Engineer: The target is a heavy-metal-associated domain protein from Flavobacteriaceae, and the binder is a nanobody. I number each chain sequentially, without an antibody scheme.

Target: MRTSIIIQNLKCGGCVKTIITKLAELPTISEIEINTKTSTVSFTTTNTDDALEVKAKLKALGYPSIEDANSILTKAKSFVSCASGRMK

Starting nanobody: QVQLVETGGGLVQTGGSLRLSCKASGRTFRLRYMGWFRQAPGKERDFVAKISVPDGSPTYADSVKGRFTISRDNASNMVYLLMNNLKPEDTAVYYCAALVANVDDLNNYKSWTYWGQGTQVTVSS

Predicted structure:
Amino acid sequence: MRTSIIIQNLKCGGCVKTIITKLAELPTISEIEINTKTSTVSFTTTNTDDALEVKAKLKALGYPSIEDANSILTKAKSFVSCASGRMK
Amino acid sequence: QVQLVETGGGLVQTGGSLRLSCKASGRTFRLRYMGWFRQAPGKERDFVAKISVPDGSPTYADSVKGRFTISRDNASNMVYLLMNNLKPEDTAVYYCAALVANVDDLNNYKSWTYWGQGTQVTVSS
């Protein structure tokens, strides 16, 4: 099963080595690919639980998926558009 | 998780040939690339050659094209660098390197995860 995650904060080659090192700790993932121009991490897993673990590891390293940022941004926009309590 | 050991370095005259070997051991099942970098005194590690593990496709730095050949023996996890027509500017410590991922800048040594200890190649005039 092939998974691709678009991540945030991917800036440099040192970041790439860090990501590869952490993902290599998971013995059940393979065919790791990192495209810095598209901020995309791709990999092959044997099950969906490992794909979720990769997403969690990337987030913990400071590379949350673009979907997580969209959820946070959507929540912030919804709060602001309520026009009732805007200070958090 | 992957150990790399280089052999085959030494002193050779200009125009000579030398063959470097690198043995990979440990968790080698995910190797995507193996390659060679070199470092002259006071300089950063420069890309020399790499080979794609799944399909054996080689890539070379422009400065060594036509003179160097990278090859791999899948059964033994050995990678070789055959260096022909050696020049004094080829003098460097040569490092075997390995990578368990595909990345978009494979010529940058900072992207590579595993490294050998290096072997000296000296090309005399």

How does the starting design sit?

Analyst: Its CDR3 runs along the target's I32 to T36, pairing backbone to backbone, while its CDR1 reaches the end of the helix at target A24. All structures and binding effects here are computed predictions, not measurements.

Engineer: What do N102S, D104V and K110L do to the nanobody?

Analyst: The modelled interface deteriorates sharply, with no reliable placement. Binder N102 and D104 supply the backbone pairing, and D104 also hydrogen-bonds to target T36. Valine has no polar side chain to offer there, though the changes cannot be separated.

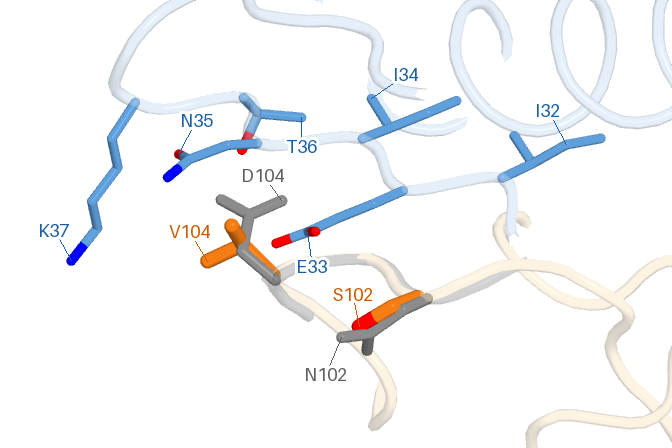
D104V and N102S beside target I32 to K37, with old side chains gray, new ones orange and target residues blue. These views use one predicted model apiece and draw its polar contacts as dashes; a bond that most other predictions lack is treated as absent in the text.

Engineer: What about R30I, A101F and D104T?

Analyst: They are predicted to be severely damaging, leaving the pose uncertain. Isoleucine cannot reproduce R30's hydrogen bonds to the backbone of target A24, L26 and I29. Phenylalanine may also crowd the spot where A101 meets target I20 and I32.

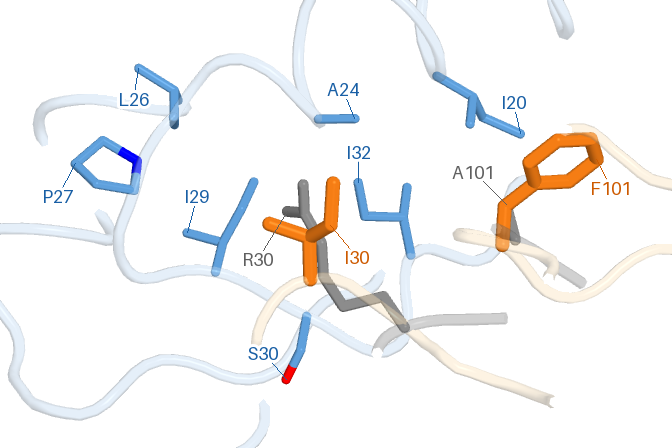
R30I and A101F with target I20, A24, L26, I29 and I32.

Engineer: And V100A, V103T and T113I?

Analyst: The modelled interface deteriorates. Binder T103 keeps the contact with target V16 and adds a hydrogen bond to the I34 backbone, I113 settles against target I20 and T21, and position 100 stays peripheral. These gains don't explain the decline.

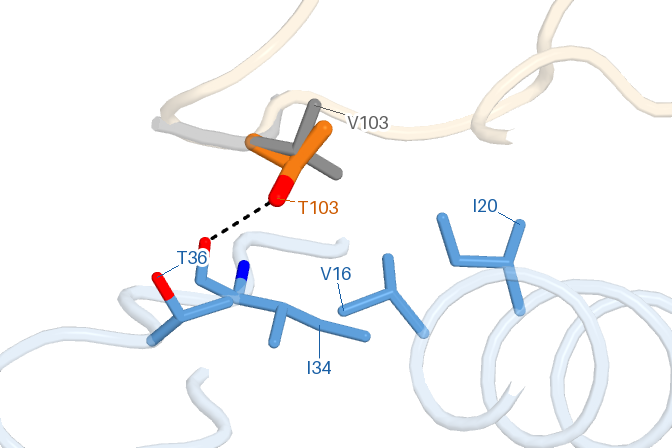
V103T with target V16, I20, I34 and T36.

Engineer: Suppose V103T comes with R30S and D55S.

Analyst: That candidate is predicted to be very damaging. T103 makes the same extra bond, but the short S30 loses arginine's hold on the target backbone. Binder position 55, in CDR2, has no lasting contact either way.

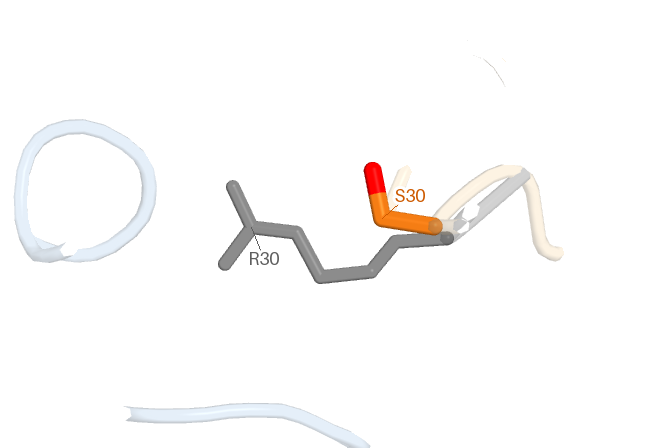
R30S, with the old binder laid onto the new pose.

Engineer: How do F29W and R30T fare?

Analyst: The modelled interface gets worse. Binder F29 only grazes target P27, and neither new residue holds a contact. The binder's R27 picks up a hydrogen bond to the target's A24 backbone, perhaps partly standing in for R30.

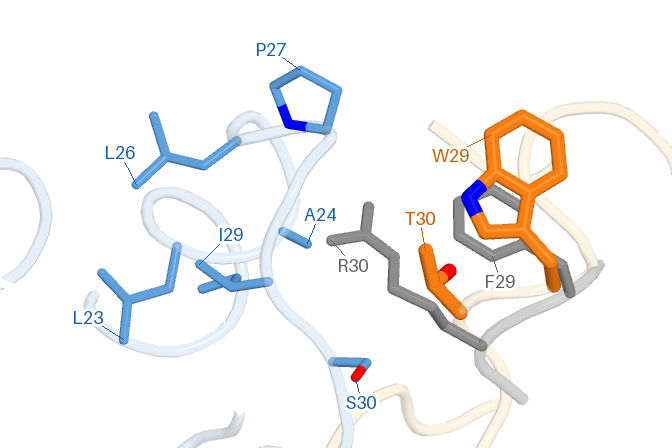
R30T and F29W with target A24, L26, P27 and I29.

Engineer: What happens with A101F and S111E?

Analyst: Heavy damage is predicted, and no dependable pose emerges. Binder S111 only brushes target I20, so glutamate would bring charge near a hydrophobic surface. A101F again accompanies a collapse, suggesting little room against target I20 and I32.

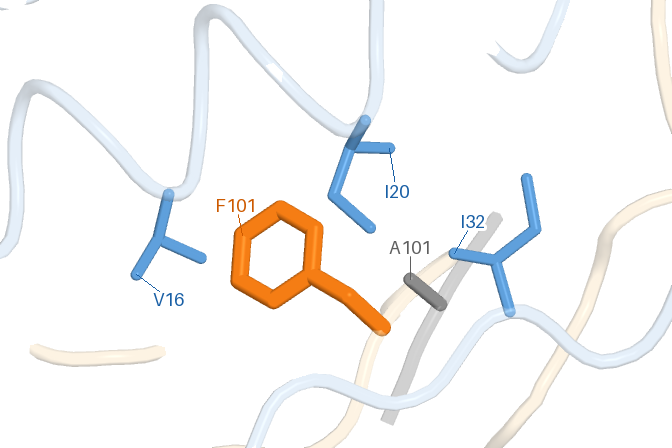
A101F with target V16, I20 and I32.

Engineer: And N102I with D104N?

Analyst: The modelled interface deteriorates. Binder I102 keeps the pairing with target I32 and I34, which uses only main-chain atoms. N104 still bonds to target T36 but loses its backbone pairing with I34, a possible cause.

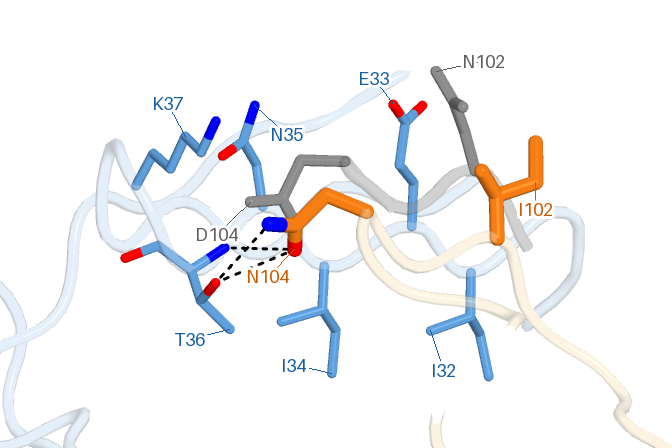
D104N and N102I with target I32 to K37.

Engineer: What do L99I and K110E do?

Analyst: They are predicted to be advantageous, and this candidate becomes the current lead. Binder I99 rests against target I20, which leucine hardly reached. E110 only skims target K17, but replacing a positive charge with a negative one may suit that neighbor. Binder N102 loses its contact with target E33.

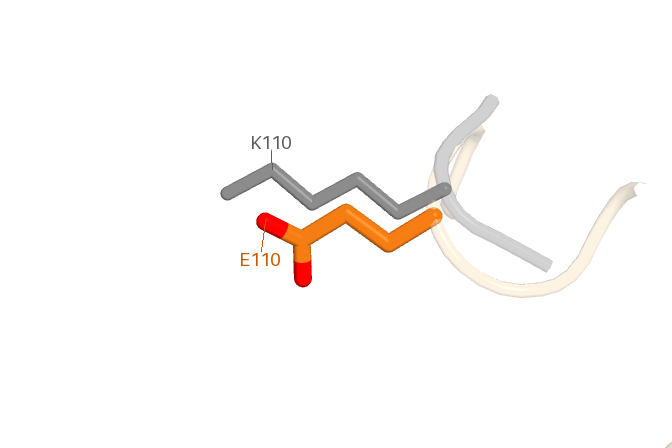
K110E, with no target residue close enough to draw.

Engineer: Building on that, what about R30S and V100P?

Analyst: The modelled interface deteriorates badly, with no trustworthy pose. Serine gives up R30's reach. Binder V100 has only glancing contacts, but proline restricts the backbone and could distort CDR3 just before it meets the target strand.

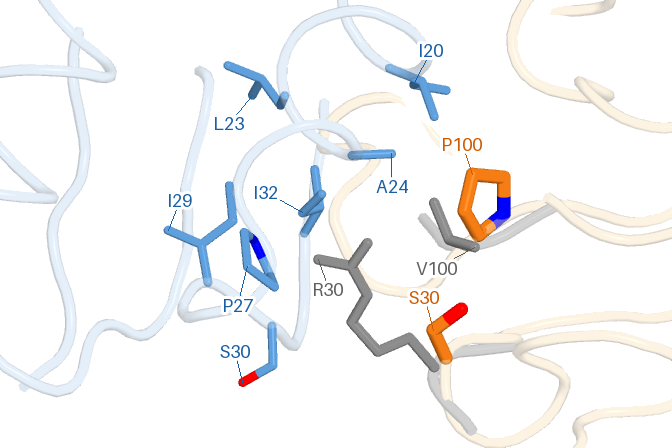
R30S and V100P laid onto the earlier pose, with target I20, A24, I29 and I32.

Engineer: And I99Y, D104G and T113S?

Analyst: These are predicted to be highly damaging, and the binder has no clear placement. Tyrosine may be too large where I99 meets target I20, while glycine strips away D104's side chain and may loosen the pairing. Binder T113 has little contact to lose.

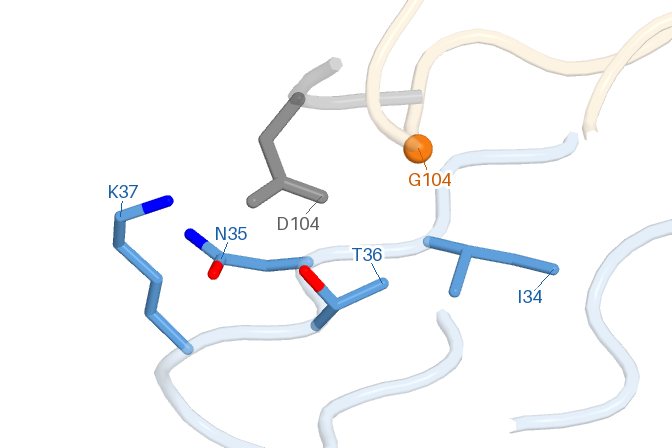
D104G laid onto the earlier pose, with target I34 to K37.

Engineer: What about R27K and R30D?

Analyst: The pair is predicted to be tolerated, with no gain, so the current lead stays. Neither new residue holds a contact, and binder N102 touches target E33 again. R30's hydrogen bonds vanish, so they appear dispensable here, and their loss alone may not explain the earlier declines.

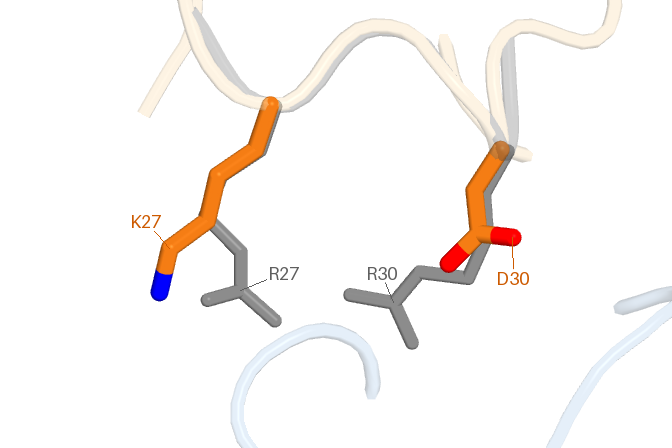
R30D and R27K, with the old binder laid onto the new pose.

Engineer: How do R32K, N102T and S111V fare?

Analyst: The modelled interface improves, making this the current lead. Binder K32 forms a salt bridge with target E31, where arginine had no lasting partner. T102, a residue suited to strands, keeps the pairing and contacts target E33. V111 adds nonpolar contact with target G13 and V16. Any of them may contribute.

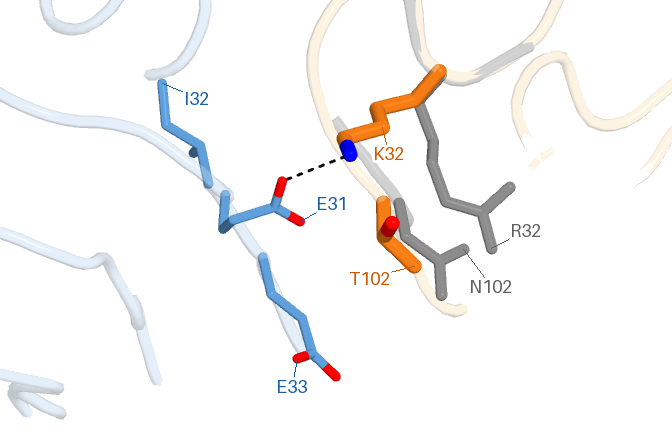
N102T and R32K with target E31, I32 and E33, the old binder laid onto the new pose.

Engineer: From there, what do F29D and T113V do?

Analyst: The modelled interface deteriorates steeply. The pose shifts, binder I99 leaves target I20, and binder E110 loses the salt bridge to target R86 that it has in the current lead. Neither changed position has much target contact, so F29 may instead support CDR1's shape.

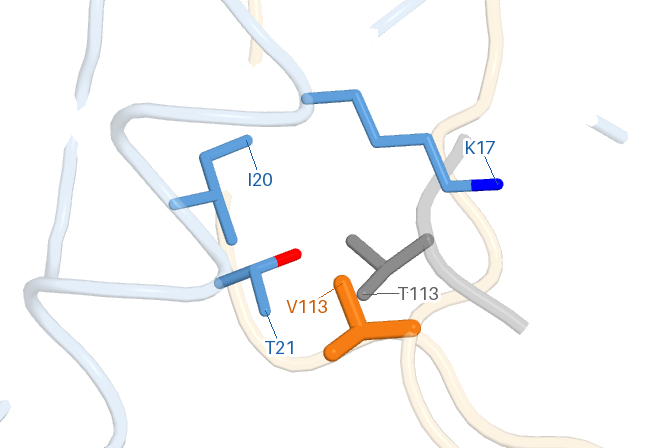
T113V with target K17, I20 and T21.

Engineer: What about A101G, Y109N and V111P?

Analyst: Severe damage is predicted, with no settled pose. Glycine removes the methyl group that A101 sets against target I20 and I32, and proline may bend the loop where V111 meets target G13 and V16. Binder Y109 only skirts target R86. No single change can be blamed.

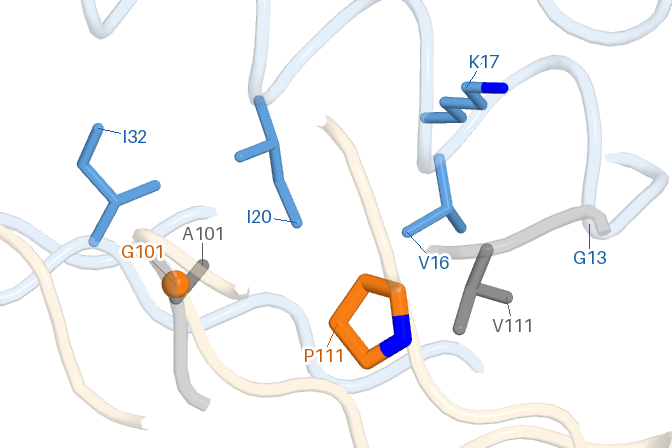
V111P and A101G with target G13, V16, K17, I20 and I32.

Engineer: And T113V with P58T?

Analyst: The modelled interface is essentially unchanged, and neither is carried forward. Binder V113 leans on target I20, position 58 stays out of contact, and the E110 salt bridge is lost. Since T113V is tolerated here, F29D is the likelier source of the damage when those two come together.

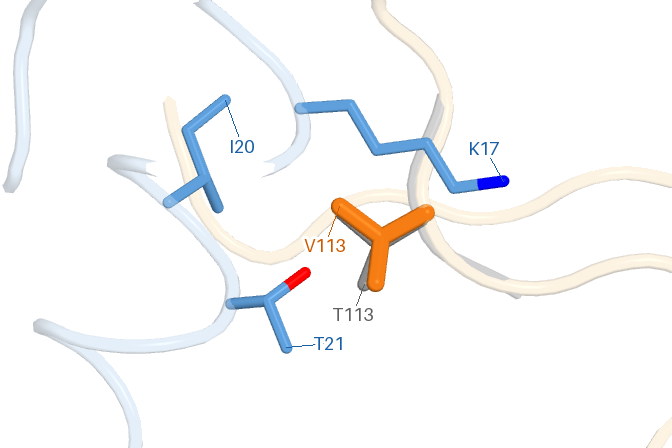
T113V with target K17, I20 and T21.

Engineer: Suppose T113V comes with V100P.

Analyst: The modelled interface deteriorates drastically, and the binder's position is uncertain. Both candidates carrying V100P lose their pose, and T113V is tolerated in other company, so suspicion falls on the proline. Binder V100 scarcely reaches target I20, A24 and I32, which points to loop shape as the cause.

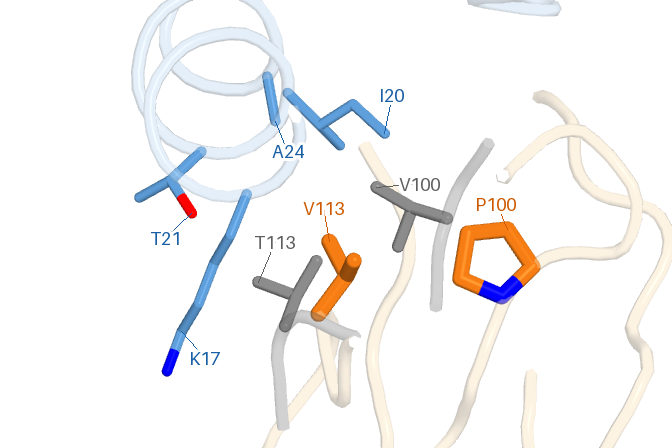
T113V and V100P with target K17, I20, T21 and A24.

Engineer: Which design comes out best overall?

Analyst: The current lead, carrying R32K, L99I, N102T, K110E and S111V. Its modelled interface is confidently placed and far better than the starting one. Binder E110 and the framework residue E44 both form salt bridges with target R86.

Final nanobody: QVQLVETGGGLVQTGGSLRLSCKASGRTFRLKYMGWFRQAPGKERDFVAKISVPDGSPTYADSVKGRFTISRDNASNMVYLLMNNLKPEDTAVYYCAAIVATVDDLNNYEVWTYWGQGTQVTVSS

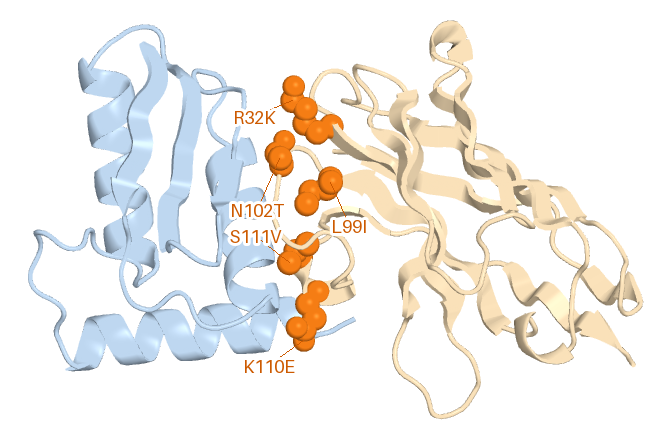
The whole final complex, with the target pale blue, the binder pale orange and side chains that differ from the start as orange spheres.

Engineer: So what does this target want from a binder?

Analyst: The predictions favor a CDR3 that pairs with the target strand at I32 and I34 through binder positions 102 and 104. Threonine suits 102, and aspartate is favored at 104, beside target T36, since every candidate replacing it fares worse. Around that pairing they favor compact nonpolar side chains: I99 and A101 against target I20, and V103 and V111 against target V16. At the edges they favor complementary charges, with binder K32 facing target E31 and binder E44 and E110 facing target R86. Binder R30 bonds to the target backbone but appears replaceable in at least one setting.

Because the changes come in groups, each preference is an inference. The predictions argue against aromatic bulk at binder positions 99 and 101, proline at 100 or 111, glycine at 101 or 104, and aspartate at 29. Extra contacts alone, as with V103T, do not ensure a better modelled interface.